# Side-chain swaps in a minibinder against a DNA primase/polymerase domain

A tryptophan on a target helix, flanked by phenylalanines and charged side chains, was the most distinctive residue of the site. The target was a DNA primase/polymerase bifunctional N-terminal domain-containing protein, and the starting design was a helical minibinder of 78 residues. All structures and binding changes were computed, not measured.

Target sequence: MTADWHRALDNALQAAQLHGFHVIPLTVRKLPAIRSPHDKGHGCKGECGQLGHGIHDASSDPARIRAMFETARHATGYGIACGRPPHHLIGLDLDRKNGVNGVWELRKLAAQHEISVPRTVIISTPTGGFHAWWTGPADVKVPNRAGHLGPGIDVRGSGGYLVGPGSRSVRGLYALASPDDEVAVRPVPTKLLQLMTAGKDRPARPPMTDAKLHRTDGGRLLVGLVQFVLSSAQGQRNDRLFWASCKAFEHASAGRLDADAAAAALMRAAAVVGLPDSEAAATIGSARGEVLGAAK

Starting binder sequence: MKEKFVEALKEGDSSKAKYYASRIVEDRIEENPEQAKEALLEALELIISLMREEGFSDEEIAYFLKGLLEMVAHEFSL

Backbone model:
Amino acid sequence: MTADWHRALDNALQAAQLHGFHVIPLTVRKLPAIRSPHDKGHGCKGECGQLGHGIHDASSDPARIRAMFETARHATGYGIACGRPPHHLIGLDLDRKNGVNGVWELRKLAAQHEISVPRTVIISTPTGGFHAWWTGPADVKVPNRAGHLGPGIDVRGSGGYLVGPGSRSVRGLYALASPDDEVAVRPVPTKLLQLMTAGKDRPARPPMTDAKLHRTDGGRLLVGLVQFVLSSAQGQRNDRLFWASCKAFEHASAGRLDADAAAAALMRAAAVVGLPDSEAAATIGSARGEVLGAAK
Amino acid sequence: MKEKFVEALKEGDSSKAKYYASRIVEDRIEENPEQAKEALLEALELIISLMREEGFSDEEIAYFLKGLLEMVAHEFSL
Repeated sequence: MTADWHRALDNALQAAQLHGFHVIPLTVRKLPAIRSPHDKGHGCKGECGQLGHGIHDASSDPARIRAMFETARHATGYGIACGRPPHHLIGLDLDRKNGVNGVWELRKLAAQHEISVPRTVIISTPTGGFHAWWTGPADVKVPNRAGHLGPGIDVRGSGGYLVGPGSRSVRGLYALASPDDEVAVRPVPTKLLQLMTAGKDRPARPPMTDAKLHRTDGGRLLVGLVQFVLSSAQGQRNDRLFWASCKAFEHASAGRLDADAAAAALMRAAAVVGLPDSEAAATIGSARGEVLGAAK
Repeated sequence: MKEKFVEALKEGDSSKAKYYASRIVEDRIEENPEQAKEALLEALELIISLMREEGFSDEEIAYFLKGLLEMVAHEFSL
């Protein structure tokens, strides 16, 4: 067994013993480490008594945790189940990558809504970001949402998990950010919880049938695509620019955007994130050709 | 879309591959919006299968899916 496996097991047992957390072993890629015993679409959540049901395997029992890790000899981390008794754990994933600062975005959100954000458990992530842990109310199902509260803020809720401290991923270690503090996992502020759960009835995409908002919808679409490029991490810039350009030119072909205005806005976004102008122009031109044909 | 996705994989064009993979996901969700999560899972299974047929490793596929899912999350709140 590797040092990473032993560290993950020891920390998983400690999380269960000290906090009553329900845990599963994770791979170096942060995925449940035990393979399903069933064919696709079987729908079993552990009723068969076998391991391999992802987050449904999660347990606080030391004997079960040891059995899971003995089955998953390649595990390098552990996941802590969200939305389960006694804590109904909620995670905020605060990304701090090239051009995005989720900590700053959370502070802006809190100021805008007059939210007092108490000190709680903070986990440093290997990419330079943070996870903040909260207890939730038993009667509210918190969804998993990326970017809902703002750029760089992801919500981890019911059916999800948080990577526990002492876990190793391909990017490095997860660790307590304040190991000398006796900081308890605090209740989520009520207003923050309301923001996390708001808008659940929103359509998956904006309705395309509302012609009376055509110009306004086009402006909102382009701003969203520009923001997607601006939030690029290192290694994502060209891929995100190409995708955003393709989407912009799809909208242009449908009459929702002006193609030249979109290309200009995306060039400026690319410059902000540090793509050379020649590379950005080539990428946008390739996207234009792919969606609209030869550039006019 | 499947043909253009496979062509992009064979060419080694990651940007085009991610764009066409996102189109496969979008088309399936739009065809069956009441079962969007099931449509997403079916689309992802197809994408994984096609990448394996083209010789991509599990590590390469996982890295590709990370980028793809960020694009899908931009378009949908699932």

The starting binder engaged the target through two helices. From helix 4, M71, H74 and E75 lay against the target tryptophan, W243, while E70 bonded to target Q236 and R240. From helix 2, S22 hydrogen-bonded to W243, and its neighbours met target D239, F242, C246, K247, E250 and E290. Each variant was made from the best design so far and compared with it.

## G67→E

G67→E was predicted to make the binder bind the target far worse. The glycine, in helix 4, had no stable target contact, and the glutamate variant could not be placed with confidence. A larger, charged side chain may have been hard to accommodate in these surroundings, but no contacts were available to confirm this. The swap was dropped.

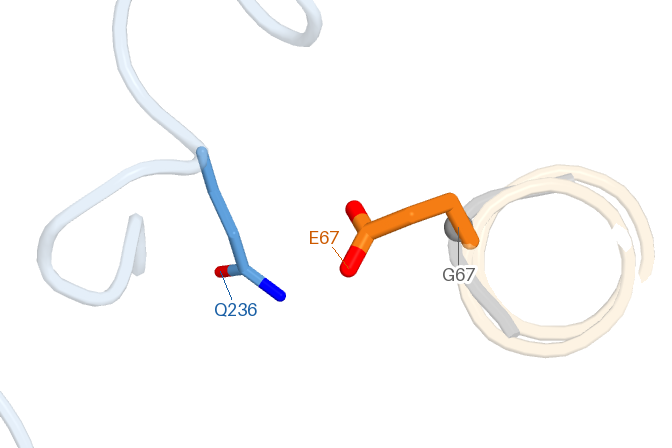
G67→E near target Q236, with the variant laid onto the earlier pose, the old side chain in gray, the new one in orange and the target in blue. These views use one predicted model apiece and draw its polar contacts as dashes; some don't hold up in repeat predictions, and the text doesn't count them.

## E45→S/E59→L/F76→R

Variant E45→S/E59→L/F76→R showed essentially no change in predicted affinity. Binder position 45 in helix 3 and positions 59 and 76 in helix 4 made no lasting target contact before or after, which may explain why such different chemistry was tolerated. The pose shifted and the backbone of binder S15 gained a hydrogen bond to target D239, but the swaps were not kept.

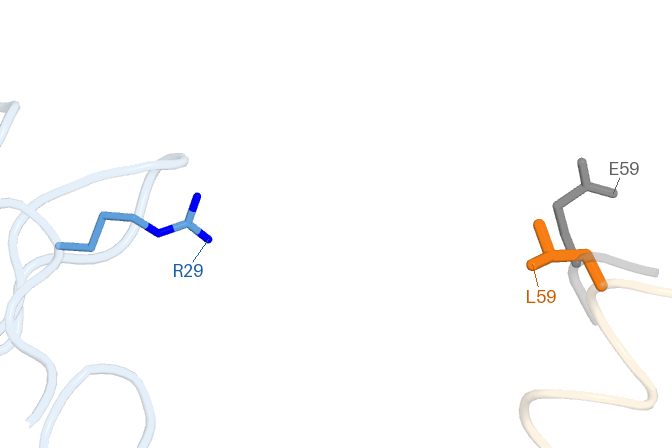
E59→L, shown with target R29.

## G67→E/E70→A

Introducing G67→E/E70→A gave looser predicted binding. Alanine removed the carboxylate with which binder E70 had hydrogen-bonded to target Q236 and formed a salt bridge with R240. The variant had no reliable pose, so whether the new glutamate replaced those contacts was unknown. The starting design remained the best so far.

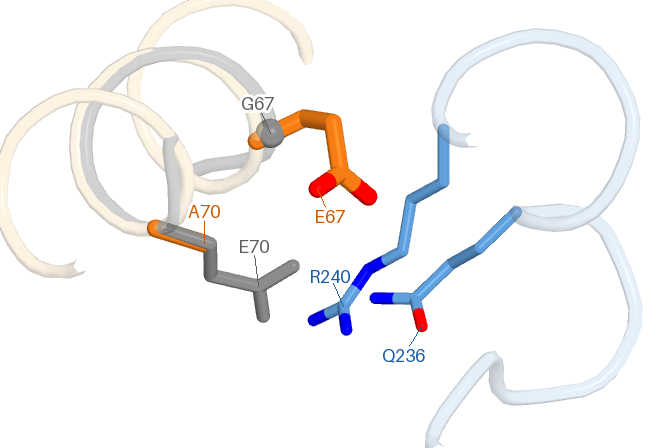
E70→A and G67→E laid onto the earlier pose, with target Q236 and R240.

## E59→K/Y63→E/E75→H

With E59→K/Y63→E/E75→H, all in helix 4, modelled binding was preserved. Binder positions 59 and 63 stayed clear of the target, and histidine at 75 rested against target W243 as glutamate had. In the shifted pose, binder E26 no longer sat near the like charge of target E250, but no net benefit followed and the variant was set aside.

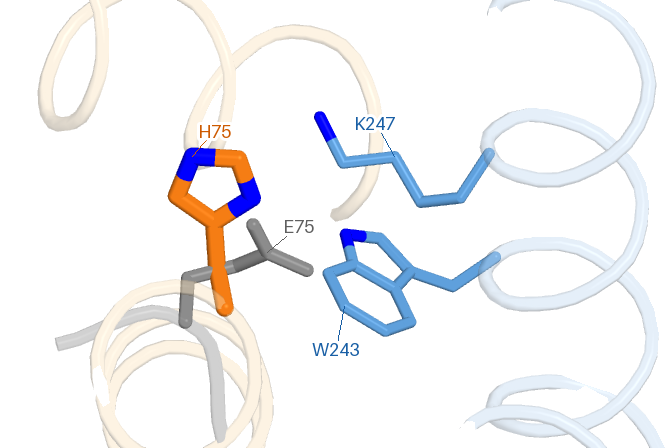
E75→H with target W243 and K247, the old binder laid onto the new pose.

## D13→N/E59→K

Scoring D13→N/E59→K predicted better binding to the target. Neither binder position 13, in a loop, nor position 59 held a target contact in either form. The pose shifted, however, bringing binder Y19 against target V291 and binder E75 into a salt bridge with target K247. Both swaps made the binder less negative, so the effect may have been indirect and electrostatic, though neither could be credited alone. This variant became the best design so far.

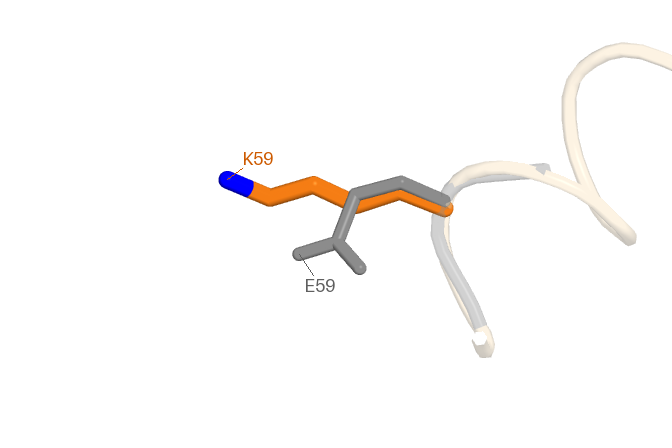
E59→K, with the old binder laid onto the new pose and no target residue near enough to draw.

## K16→Q/S22→Y/M71→L

K16→Q/S22→Y/M71→L was expected to lower affinity for the target. In helix 2, glutamine at 16 stayed against target F242 but lost the salt bridge to E290, and tyrosine at 22 traded a hydrogen bond to target W243 for packing. In helix 4, leucine at 71 retained target F228 and W243 but no longer reached D239. The binder also took a different pose, so the loss could not be traced to one swap. None was kept.

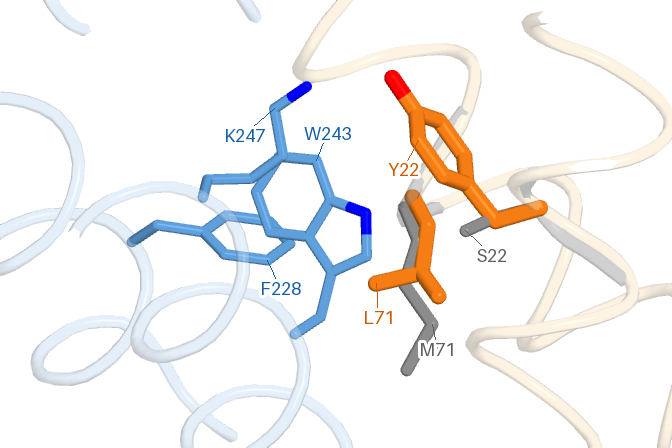
M71→L and S22→Y with target F228, W243 and K247, the old binder laid onto the new pose.

## K16→V

K16→V made the binder bind about as well as before in the model. Valine kept the lysine's contact with target F242 but gave up both packing and charge pairing with E290. Binder Y19 also slipped off F242 as the pose shifted. The salt bridge therefore appeared dispensable, as exposed ion pairs often are because water competes for both charges. Lysine was retained.

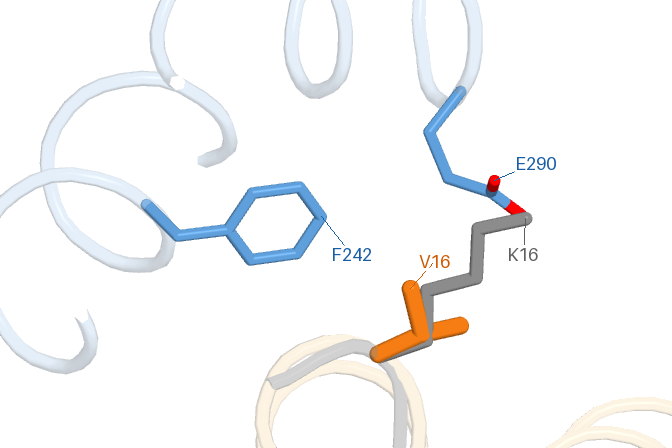
K16→V with target F242 and E290, the old binder laid onto the new pose.

## E75→Y

Variant E75→Y showed a gain in predicted affinity. Near the end of binder helix 4, the glutamate had touched target W243 and paired with K247, whereas tyrosine lay against both. An aromatic ring can cover a tryptophan and the hydrocarbon stem of a lysine, which may have outweighed the lost salt bridge. The shifted pose also brought binder L78 onto target L221 and G224, and separated binder E26 from target E250. The swap was carried forward.

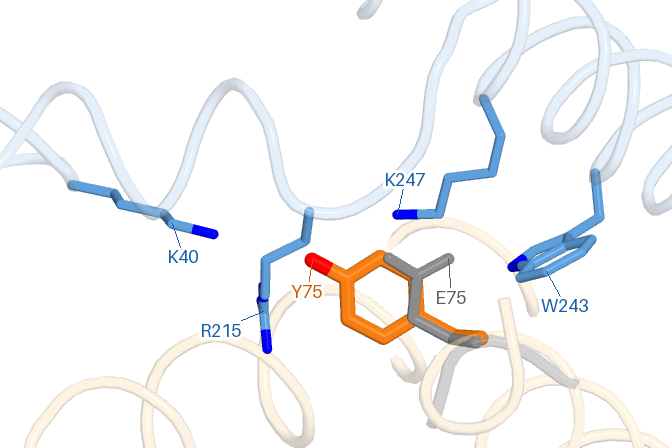
E75→Y with target K40, R215, W243 and K247, the old binder laid onto the new pose.

## G67→E in the Y75 background

Introducing G67→E into this design led to looser computed binding. Where glycine had made no regular contact, the glutamate sat close to target D239, suggesting repulsion between the two acids. The shifted pose added a hydrogen bond from binder S14 to D239 and contact between binder L78 and target L225, but these evidently did not compensate. The swap was dropped.

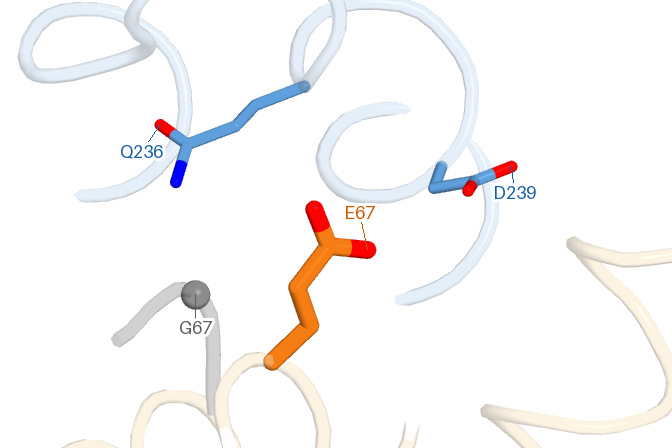
G67→E, shown with target Q236 and D239.

## S14→H/A39→Y

With S14→H/A39→Y, predicted binding was preserved. Binder position 14, in helix 2, only grazed target D239 as either serine or histidine. In helix 3, tyrosine at 39 turned a marginal contact with target L31 into fuller packing, apparently too peripheral to matter. Neither swap was adopted.

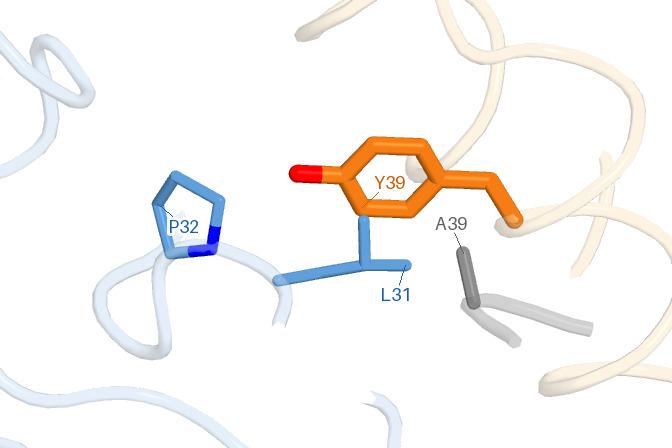
A39→Y, shown with target L31 and P32.

## E30→N/E45→D

Scoring E30→N/E45→D predicted roughly unchanged binding. Neither glutamate had engaged the target consistently. Afterwards, N30 in binder helix 2 touched target K40, D45 in helix 3 paired with target R29, and binder E31 gained contacts with target R35 and S36, including a salt bridge to the arginine. The added contacts did not explain the flat outcome, and the swaps were not kept.

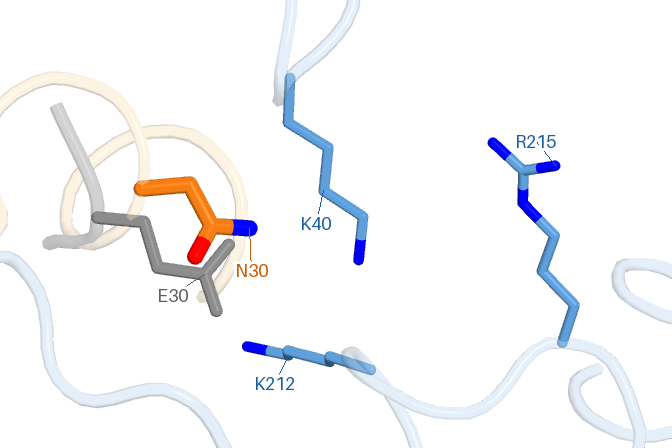
E30→N, shown with target K40, K212 and R215.

## E34→S

E34→S was expected to leave affinity for the target intact. The glutamate, in a binder loop, had no settled partner. Serine lay against target G160 and formed hydrogen bonds through its own backbone to R156 and to the backbone of Y161. Binder Q35, E38 and E42 also met target Y161, K30 and L31, respectively, while binder L78 left target L221. Gains and losses may have cancelled, and the best design so far stood.

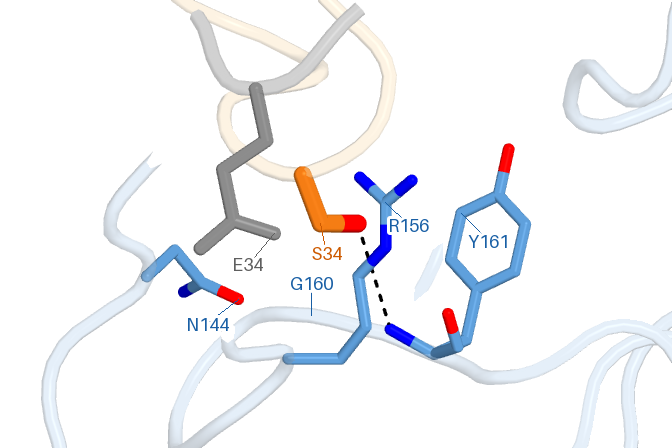
E34→S, shown with target N144, R156, G160 and Y161.

## M71→W

M71→W was predicted to make the binder bind far worse. The helix 4 methionine had fitted among target F228, D239 and W243. Tryptophan still touched the two aromatic residues, but it lost D239 and the pose shifted. A rigid double ring probably could not follow a space that suited a slender, flexible chain. Methionine was retained.

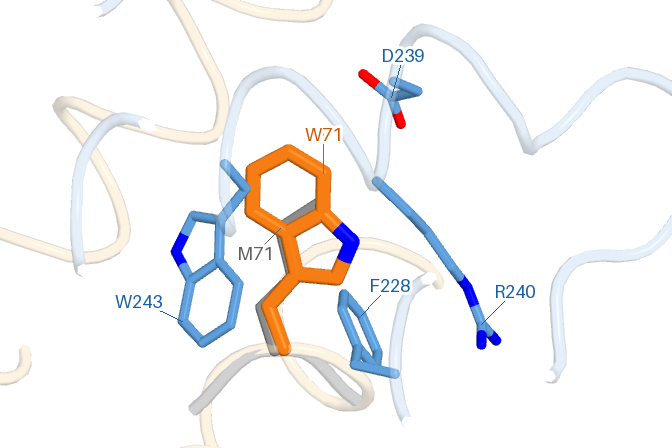
M71→W with target F228, D239, R240 and W243, the old binder laid onto the new pose.

## S15→H/E70→H/M71→Y

Variant S15→H/E70→H/M71→Y showed a large loss in predicted affinity. Histidine at binder position 15 touched target D239 and F242 but lacked the serine's hydrogen bond to D239. Histidine at 70 lost target Q236 and R240, while tyrosine at 71 kept F228 and W243 and hydrogen-bonded to D239. In the shifted pose, binder Y19 left target F242, and binder H74 lost a hydrogen bond to the backbone of target G224. The result was consistent with rings fitting poorly at 71, although any of the swaps could have contributed. All were discarded.

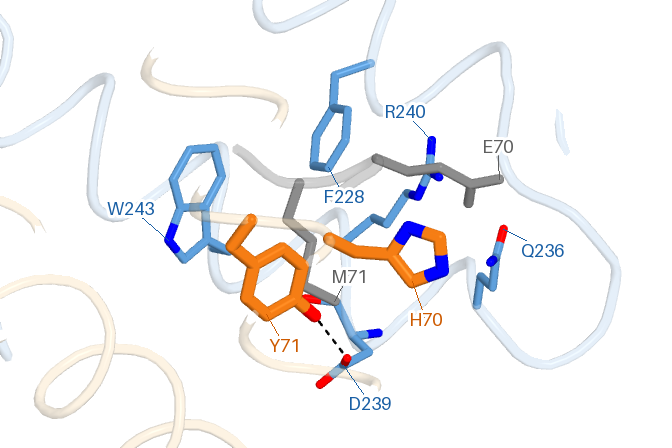
M71→Y and E70→H, shown with target F228, Q236, D239, R240 and W243.

## E45→K/G67→E/E70→A

Introducing E45→K/G67→E/E70→A gave far tighter predicted binding. Binder E67 lay against target Q236 and R240 and took over the hydrogen bond and salt bridge that E70 had made from one helical turn away. Binder A70 settled on target F228, while position 45 remained without a stable partner. The shifted pose added hydrogen bonds from binder S14 and the S15 backbone to target D239, and a salt bridge from binder E30 to target R29. Binder H74 lost contact with target W243.

Relocating the acid may have preserved its polar contacts while freeing position 70 for nonpolar packing. However, G67→E/E70→A had lowered predicted binding in the starting design, so any benefit apparently depended on E45→K, the swaps already adopted, or both. The whole set was carried forward.

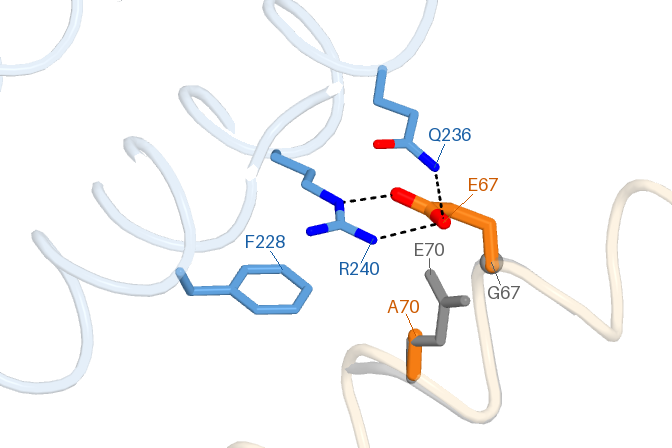
E70→A and G67→E with target F228, Q236 and R240, the old binder laid onto the new pose.

## Y75→D

With Y75→D, modelled binding was greatly diminished. Binder Y75 had lain against target R29, W243 and K247 and hydrogen-bonded to H251. Aspartate touched W243 and formed a salt bridge with K247, but reached neither R29 nor H251. As the pose shifted, binder E30 lost its pairing with target R29 and binder K16 its packing on target E290, although binder R23 moved away from the like charge of K247. Charge pairing again seemed a poor substitute for the tyrosine's broad surface, and the swap was dropped.

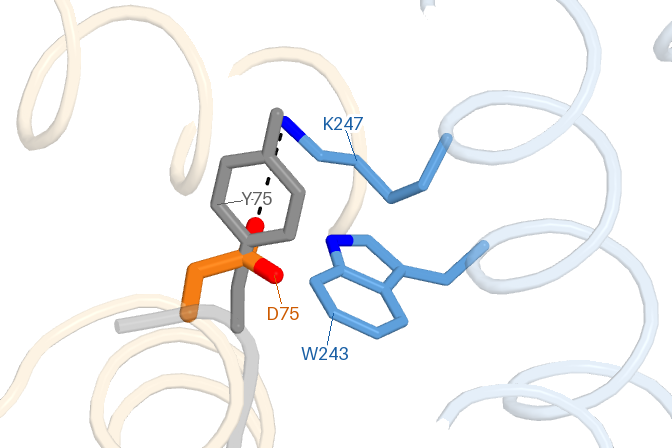
Y75→D with target W243 and K247, the old binder laid onto the new pose.

## D13→N/E45→K/E59→K/G67→E/E70→A/E75→Y

The best design overall combined these swaps. Its interface was modelled with confidence, and its predicted binding was far better than that of the starting design.

Final binder sequence: MKEKFVEALKEGNSSKAKYYASRIVEDRIEENPEQAKEALLEALKLIISLMREEGFSDKEIAYFLKELLAMVAHYFSL

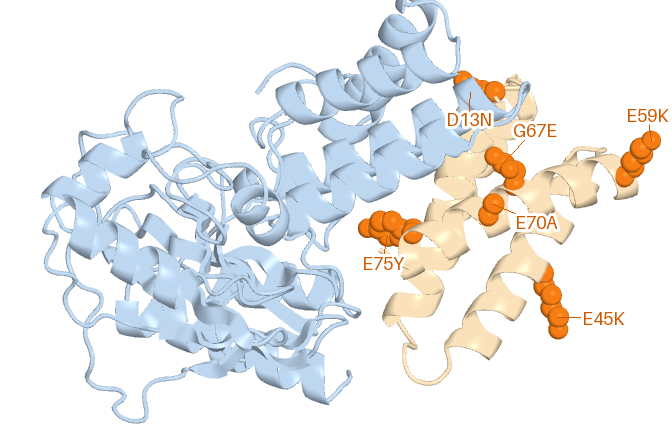
The whole final complex, with the target in pale blue, the binder in pale orange and side chains that differ from the start as orange spheres.

## What the predictions favored

The predictions favored a helix 4 that fitted closely around target F228 and W243. Binder position 71 was best served by flexible methionine, and position 75 by tyrosine, which spanned target R29, W243, K247 and H251. Glutamate at 67, facing target Q236 and R240, was favored only alongside A70 and the other adopted swaps. Binder H74 and L78 extended the interface along the target helix from L221 to F228.

Helix 2 supplied much of the polar complement. Binder S14, S15 and K18 met target D239, S22 bonded to W243, Y19 and R23 engaged E250, and Y20 bonded to E290. These roles rested on modelled contacts, since none of these residues was swapped alone.

The predictions disfavored bulky rings at binder position 71, a short acid at 75, and glutamate at 67 while E70 remained. They were largely indifferent to the K16 salt bridge and to extra contacts from positions 34 and 39, so adding contacts was not in itself enough to improve a design.